Biochemist: The target is the EH domain of actin cytoskeleton-regulatory complex protein PAN1 from Eremothecium gossypii: DQAKFETLFRSAVRPGATTITGEDCKHILLRSGLSPFQLGLIWTLCDTNNAGELLFPEFALAMHLVNGVLQGERIPRALDSKVKNEVSSF

The starting antibody Fv, numbered sequentially along each chain, is: VH: QVQLVQSGAEVKKPGSSVKVSCKASGGSFSSDYISWVRQAPGQGLEYLGWIVAKYDITKYNEKFKGRVTITADKSTSTAYMELSSLRSEDTAVYYCARAPFDFKSLDDEFSYWGQGTMVTVSS VL: DVVMTQSPLSLPVTLGQPASISCRSSQSLLYFGGQLALYWFQQRPGQSPRRLIYKGSNRDSGVPDRFSGSGSGTDFTLKISRVEAEDVGVYYCMQNSQSPPTFGQGTKLEIK

In silico complex, binder last:
């Protein structure tokens, strides 16, 4: 799973880039078929620094949340503080 | 300034197909959701699906999966909806609608609708 | 699918009087930050739908301030403080929290 997300991330960014922009991320997330409202909520949760782009750990979290919603889970109201610190510090 | 202009009314026989066009002007066609919704005479609104032309990504209402195909031509800023194996209950006005897609504001304040295309299915 | 139920389905109103339209969803449309995945549309006779209200209570650009939306969880209301002749038409609520988006049955507003 992490290897798949890393491959997707690397394919969507410039060589050497450490973040994926919102524009490049739209292409990947739209394939899920989730509603614009759901994708917006997920993005807001994962863009922990409101930077308009995601670090790889934030991107991997977004992909996990998308998969969860596709399995019938609701989008969480907030990230666990430990998770938030882990994905935002890198 | 954003406009969606649809193709003209169609009369079709059961079992045939119809393809309705929706030409956009103003705004950024390729990055937006172009959605299709229909309205049977005297009835409410029913969603069919959407396309984002930039990525050629579509999503269909499962009720219509297998019969509906949505495509787009970026060079002409035109989206198409094709419905196959037509039945009399497919008689409706078919609308296209545009909604911007932006992660910062996925629920954009603006929504634009085409004028509608009447499709009549009768023998 | 999320079921949207409107009432009343027919609403005759005297010109200048208030009008109120209710919409109920089969599941909560309330998300974090108080956001509601609930929208209102107006369809005047012979015209395409027009979005009036987005995210429960926000008016679209150009919509008169006599229109207001409110609600919580599963119960939503569109109010018109003083009905004018141009308000005749059918009003729809819609949810866009889950695919597919779904609409209420519509409320036909008429002047008595």
């Amino acid at each position: 799973d992490q290897a798949k997300f890393e491959t997707l991330f690397r394919s969507a960014v410039r060589p050497g880039a450490t973040t994926i922009t919102g524009e490049d991320c739209k292409h990947i997330l739209l394939r899920s078929g989730l509603s614009p409202f759901q994708l917006g909520l997920i993005w807001t949760l994962c863009d922990t620094n409101n930077a308009g782009e995601l670090l790889f750990p934030e991107f991997a979290l977004a992909m996990h949340l998308v998969n969860g919603v596709l399995q019938g889970e609701r989008i969480p109201r907030a990230l666990d503080s430990k998770v938030k610190n882990e994905v935002s510090s890198f | 300034q954003v406009q969606l202009v649809q193709s003209g009314a169609e009369v079709k026989k059961p079992g045939s197909s119809v393809k309705v066009s929706c030409k956009a002007s103003g705004g950024s066609f390729s990055s937006d959701y172009i959605s299709w919704v229909r309205q049977a005479p005297g009835q409410g609104l029913e969603y069919l699906g959407w396309i984002v032309a930039k990525y050629d990504i579509t999503k269909y209402n499962e009720k219509f999966k297998g019969r509906v195909t949505i495509t787009a031509d970026k060079s002409t800023s035109t989206a198409y909806m094709e419905l196959s194996s037509l039945r009399s209950e497919d008689t409706a006005v078919y609308y296209c609608a545009r909604a911007p897609f932006d992660f910062k504001s996925l629920d954009d304040e603006f929504s634009y609708w085409g004028q509608g295309t009447m499709v009549t299915v009768s023998s | 699918d999320v079921v949207m139920t409107q009432s009343p389905l027919s609403l005759p109103v005297t010109l200048g009087q208030p009008a109120s339209i209710s919409c109920r969803s089969s599941q909560s449309l309330l998300y974090f930050g108080g956001q509601l995945a609930l929208y209102w549309f107006q369809q005047r006779p012979g015209q395409s739908p027009r979005r009036l209200i987005y995210k429960g209570s926000n008016r679209d650009s150009g919509v008169p301030d006599r229109f207001s939306g409110s609600g919580s969880g599963t119960d939503f209301t569109l109010k018109i403080s003083r009905v004018e002749a141009e308000d005749v038409g059918v009003y729809y609520c819609m949810q866009n929290s889950q695919s597919p988006p779904t609409f209420g049955q519509g409320t036909k507003l008429e002047i008595k």

Structural biologist: All structures and binding outcomes here are computed predictions, not measurements.

Biochemist: How does the first round go, with VH Y55->F and VL F32->I, L36->T and D60->A?

Structural biologist: It is predicted to be deleterious. In CDR-H2, VH F55 still touches target H27 and L30 but lacks the hydroxyl that hydrogen-bonds to target E23, a possible cost. VL I32 adds target L45, while the other edited positions contribute little contact.

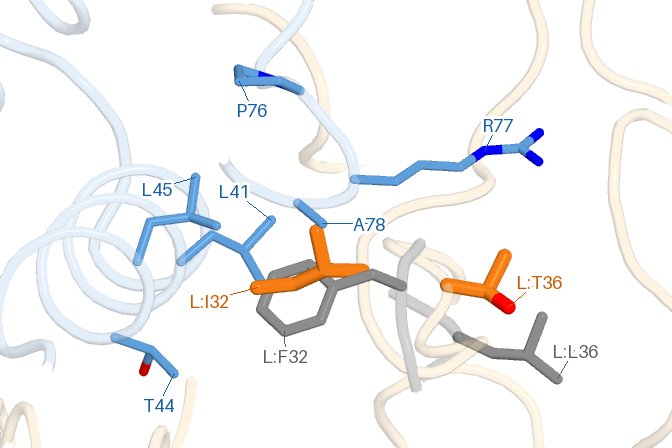
VL F32->I and L36->T near target L41, L45 and R77, with old side chains gray, new ones orange and target residues blue. Dashes in these pictures mark polar contacts in a single prediction; the text follows the consensus of the predictions, so the two can differ.

Biochemist: What about VH Y55->F and D108->G with VL L36->S and N96->D?

Structural biologist: The prediction is probably deleterious. The same hydrogen bonds to target E23 disappear. VL D96 preserves a backbone bond to target S35, and neither VH G108 nor VL S36 makes firm contact.

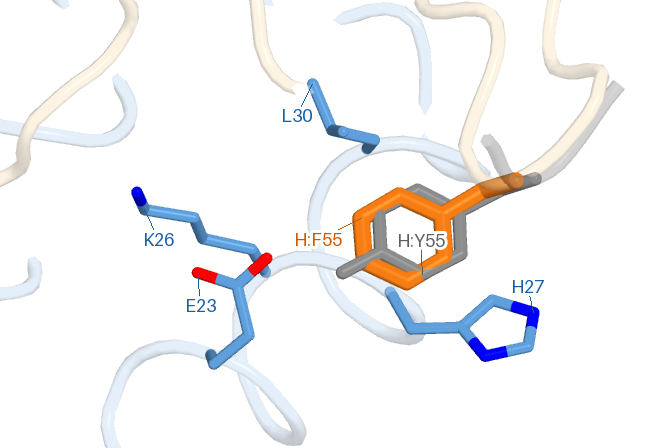
VH Y55->F beside target E23, H27 and L30.

Biochemist: And VL F32->A with N96->D?

Structural biologist: That pair is predicted to be neutral. In CDR-L1, alanine gives up target L41 and T44, keeps R77 and gains L45, so the ring seems dispensable.

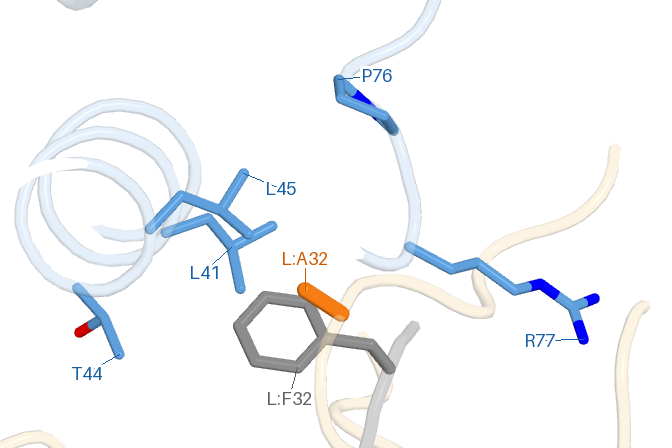
VL F32->A near target L41, T44, L45 and R77.

Biochemist: What comes of VL L30->W, A37->V and N96->E?

Structural biologist: They are predicted to be deleterious. Tryptophan reaches target V69, R74 and I75, but VL Y31 leaves target F37 and L41, and VL E96 loses the backbone bond to target S35. Those losses may outweigh the gain.

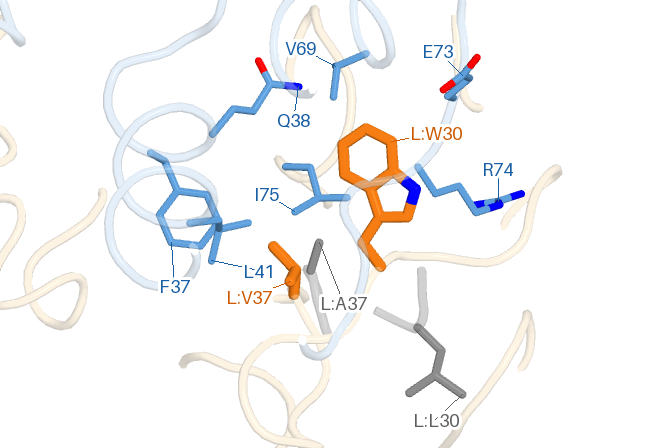
VL L30->W and A37->V near target F37 and R74, with the old binder overlaid on the new pose.

Biochemist: How about VH I57->T and L106->F with VL F32->A and Q35->N?

Structural biologist: This set is predicted to be beneficial and becomes the working design. In CDR-H3, VH L106 meets only target G40, whereas phenylalanine also covers F37 and L41, plausibly burying more hydrophobic surface. VL N35 joins that patch, and VH T57 hydrogen-bonds to the target L30 backbone. No edit earns the credit alone.

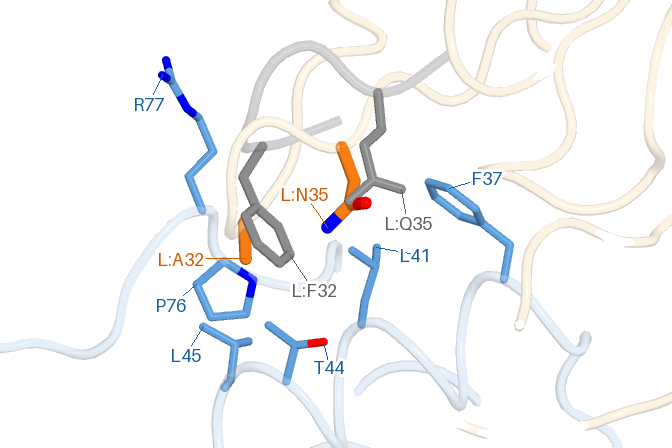
VL F32->A and Q35->N near target F37, L41 and R77.

Biochemist: From there, what do VH T57->I, F103->W and F106->N do?

Structural biologist: Their predicted effect is deleterious. VH N106 lets go of the target F37 patch, and VH I57 cannot make threonine's hydrogen bond. VH W103 trades target G22 for L39 and G40, apparently without compensating.

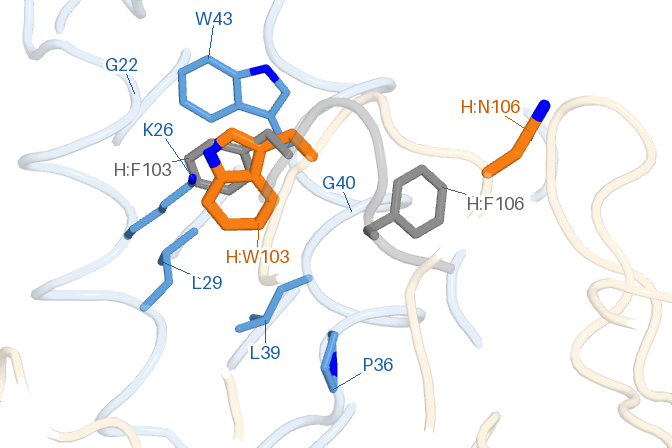
VH F103->W and F106->N near target L29, G40 and W43.

Biochemist: And VH E109->L with VL S97->G?

Structural biologist: Neutral, by prediction. Either side chain at VH 109 rests against target P36, while in CDR-L3 glycine exchanges contact with target F37 for a backbone bond to Q38.

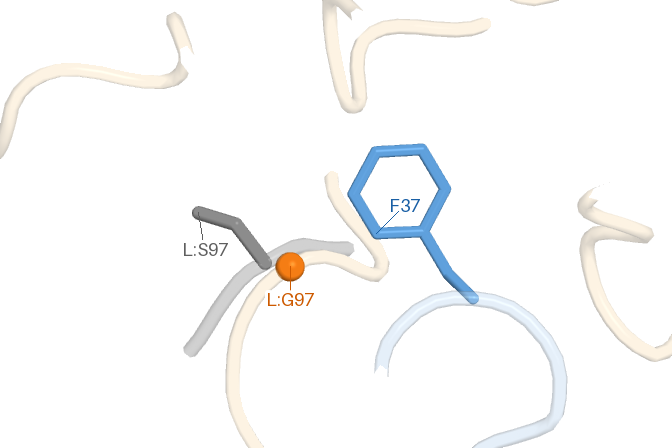
VL S97->G beside target F37.

Biochemist: What happens with VH F106->L and S111->E plus VL Y31->D and A32->F?

Structural biologist: The round is predicted to be deleterious. VH 106 and VL 31 both lose their rings and their contacts with target F37 and L41, likely leaving that patch less covered. VH E111 makes no steady contact.

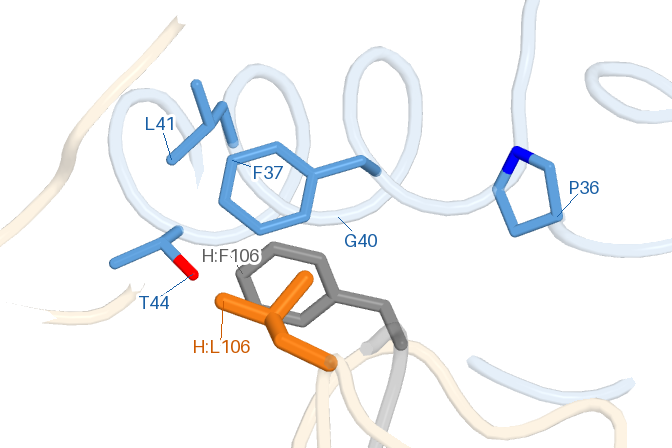
VH F106->L near target F37, G40 and L41.

Biochemist: What about VH T57->I and F106->L with VL N35->Q?

Structural biologist: These reversions are predicted to be deleterious. VL Q35 retains target F37 and L41, so the likelier costs are the shorter reach of VH L106 and the lost threonine hydrogen bond.

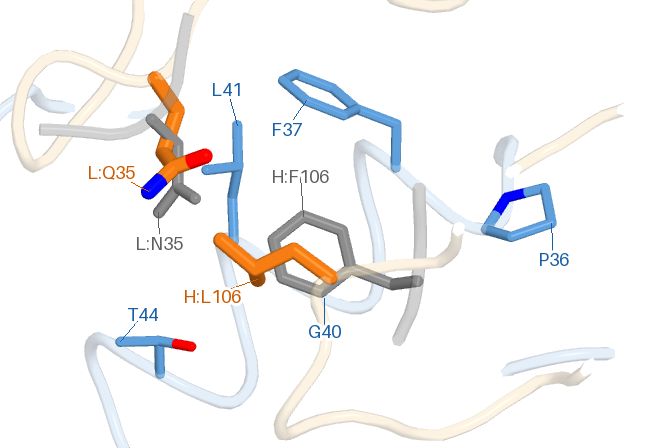
VH F106->L and VL N35->Q near target F37 and L41.

Biochemist: How do VH Y33->Q and F101->M fare?

Structural biologist: They are predicted to be strongly deleterious. The original rings, in CDR-H1 and CDR-H3, both lie against target L30 and P36. The edited binder cannot be placed reliably, so its contacts are unknown.

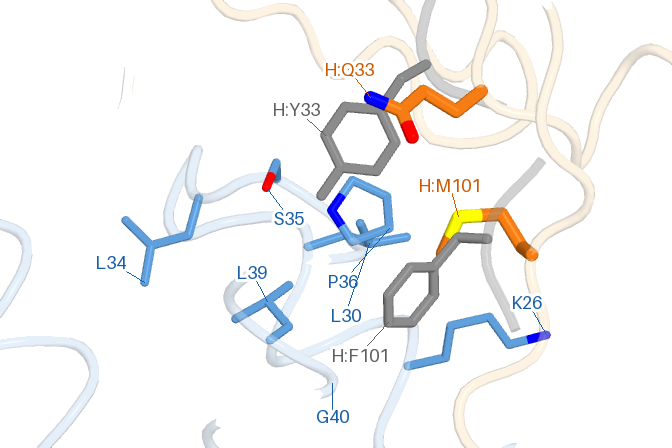
VH Y33->Q and F101->M with target K26, L30 and P36.

Biochemist: And VH V52->L, Y55->N and K59->Q?

Structural biologist: Again the prediction is strongly deleterious, with no dependable binding geometry. VH Y55 normally covers target H27, L30 and R31, while the other two positions only graze the surface. Losing the ring is a plausible cause, though it is not isolated.

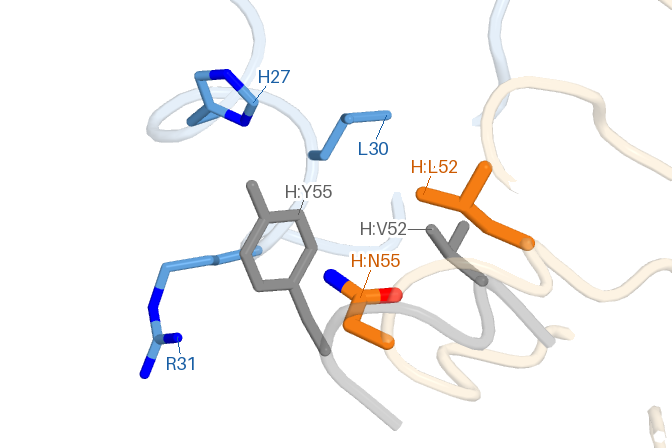
VH Y55->N and V52->L with target H27, L30 and R31.

Biochemist: What follows from VH F103->N with VL L30->D and N35->M?

Structural biologist: A deleterious result is predicted, and the binder shifts. VH F103 sits among target G22, K26, L29 and W43, a pocket that small, polar asparagine largely vacates. VL M35 also disengages, and a salt bridge from VL D30 to target R77 seems insufficient compensation.

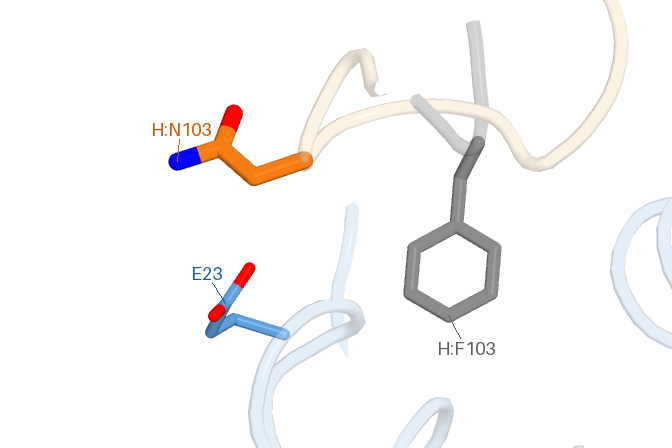
VH F103->N near target E23, with the old binder overlaid on the new pose.

Biochemist: What of VH F103->L and E109->F with VL Y31->D?

Structural biologist: Together they are predicted to be neutral. Leucine keeps the pocket contacts and adds target L39, perhaps offsetting the withdrawal of VL 31 from target F37 and L41. VH F109 stays against target P36.

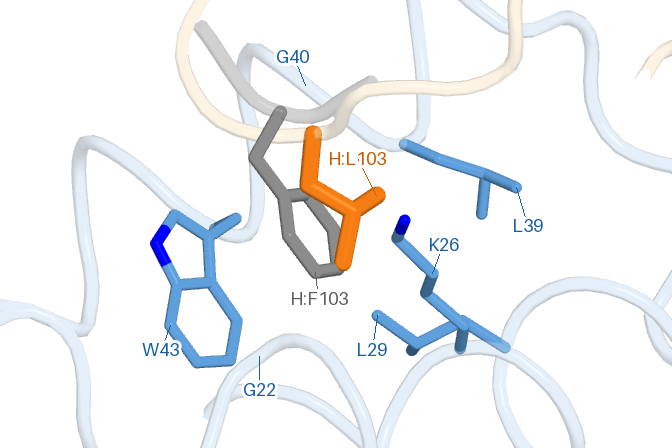
VH F103->L among target K26, L29, L39 and W43.

Biochemist: And VH F103->L with VL N96->D and S99->V?

Structural biologist: This is predicted to be slightly beneficial, and all three edits enter the working design. Leucine again adds target L39. In CDR-L3, VL D96 gains a backbone bond to target S35, and valine meets target L34 and S35 where serine has no steady contact. Any of these could help.

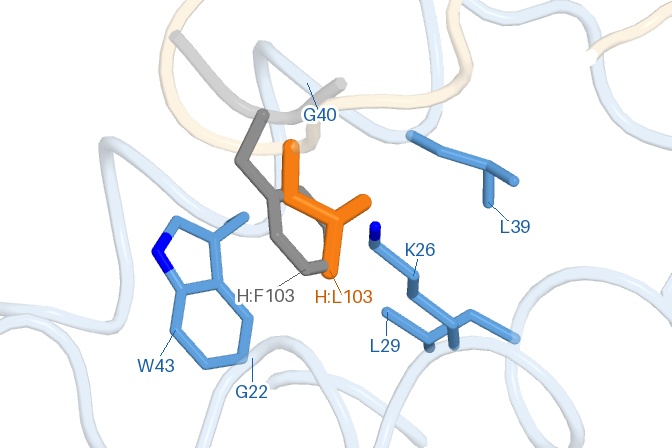
VH F103->L near target G22, L29, L39 and W43.

Biochemist: How about VH L103->F and F106->L with VL A32->F?

Structural biologist: That combination is predicted to be deleterious. VH 103 keeps its neighbours and VL F32 gains some, but VH L106 loses target F37 and L41, again suggesting that the ring there matters.

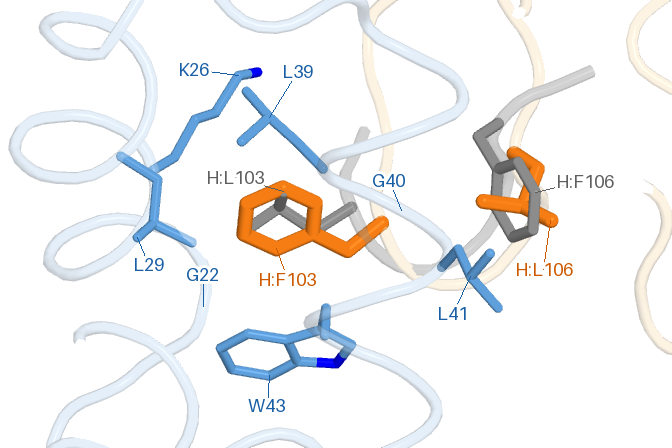
VH L103->F and F106->L near target L39, G40, L41 and W43.

Biochemist: What do VH W50->V and VL K55->Y and V99->L give?

Structural biologist: A strongly deleterious prediction. VH V50 no longer reaches target L30, and VL L99 loses target L34 and S35. Neighbouring CDR-H2 contacts vanish too, so the tryptophan may brace that loop. VL Y55 gains a firmer contact with target F37 without rescuing the design.

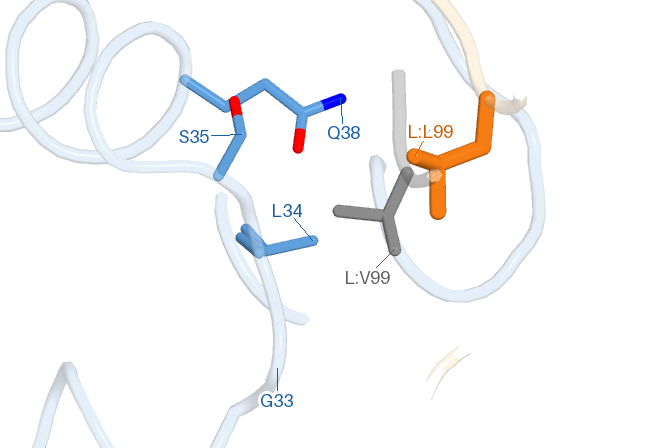
VL V99->L beside target L34 and S35.

Biochemist: And VH Y33->N, K104->F and E109->F with VL D96->Q?

Structural biologist: These too are predicted to be strongly deleterious. Both phenylalanines add contacts, but VH N33 loses target L30 and VL Q96 loses the backbone bond to target S35. Both rounds replacing VH Y33 fare badly, which implicates its ring without isolating it.

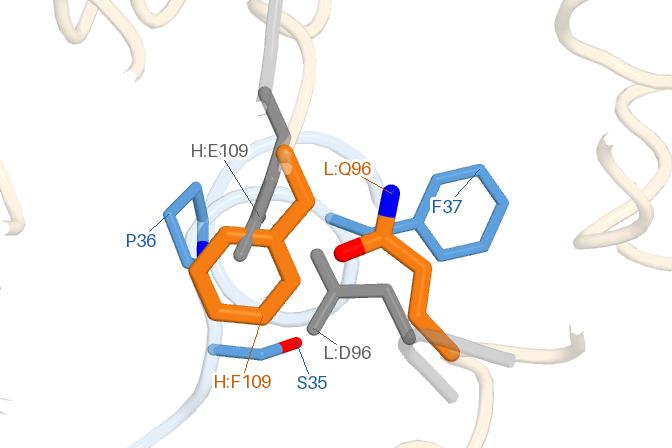
VL D96->Q and VH E109->F near target S35, P36 and F37.

Biochemist: What about VH K104->R and F106->N with VL Y31->D and L36->I?

Structural biologist: The predicted outcome is deleterious. VH N106 and VL D31 both abandon target F37 and L41, and the aspartate also loses target R74 and I75. Small polar groups appear to be poor substitutes for these rings.

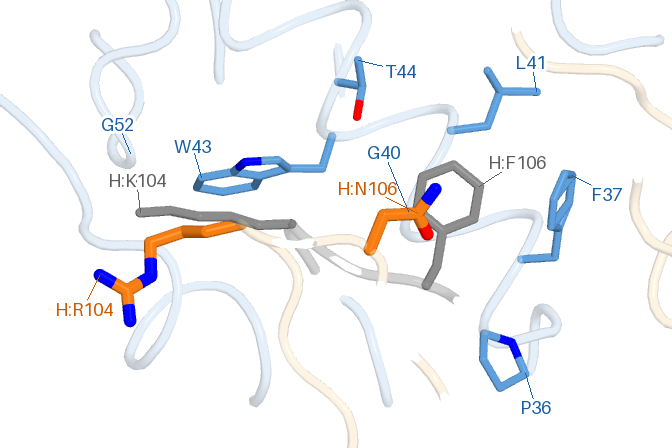
VH F106->N and K104->R near target F37, L41 and G52.

Biochemist: And VH K104->R with D108->G?

Structural biologist: The pair is predicted to be beneficial and is carried forward. Arginine brushes target N50 as well as lysine's neighbours, target W43 and G52, while glycine just reaches target P36. Such faint CDR-H3 contacts do not explain the gain.

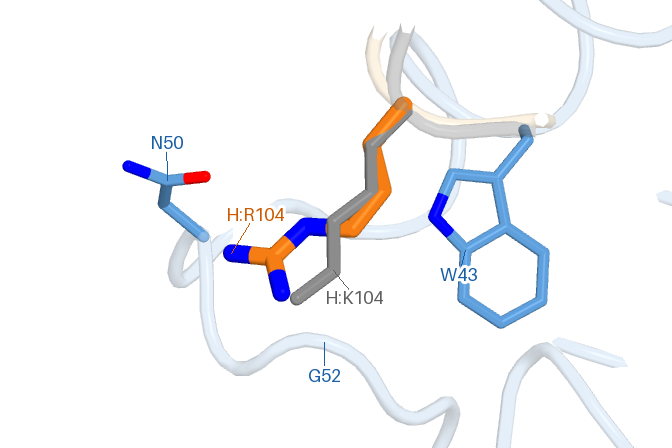
VH K104->R near target W43, N50 and G52.

Biochemist: Which design comes out best overall?

Structural biologist: This one, carrying VH I57->T, F103->L, K104->R, L106->F and D108->G with VL F32->A, Q35->N, N96->D and S99->V. It is predicted to be far better than the start, with moderate confidence in its interface: VH: QVQLVQSGAEVKKPGSSVKVSCKASGGSFSSDYISWVRQAPGQGLEYLGWIVAKYDTTKYNEKFKGRVTITADKSTSTAYMELSSLRSEDTAVYYCARAPFDLRSFDGEFSYWGQGTMVTVSS VL: DVVMTQSPLSLPVTLGQPASISCRSSQSLLYAGGNLALYWFQQRPGQSPRRLIYKGSNRDSGVPDRFSGSGSGTDFTLKISRVEAEDVGVYYCMQDSQVPPTFGQGTKLEIK

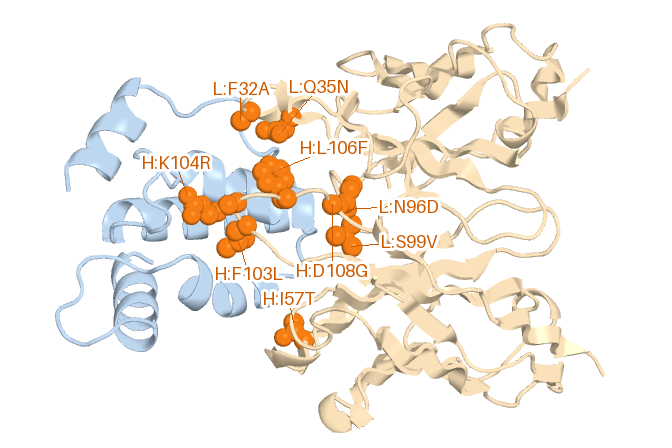
The final complex, with the target pale blue, the binder pale orange and changed side chains as orange spheres.

Biochemist: So what does this target want from a binder?

Structural biologist: The predictions favor covering its hydrophobic patches, though grouped edits make each preference an inference. Around target L30, they favor aromatics at VH 33, 50, 55 and 101, with tyrosine at VH 55. Over target F37 and L41, they favor phenylalanine at VH 106, supported by VL Y31 and N35, while VL 32 can be small.

The pocket by target L29 and W43 suits leucine or phenylalanine at VH 103. Near target S35, a backbone bond from VL 96 and valine at VL 99 appear useful, and VH R104 with G108 is favored as a pair. The predictions argue against small or polar replacements for the central rings, and against adding peripheral contacts at the expense of those on target L30, F37 and L41.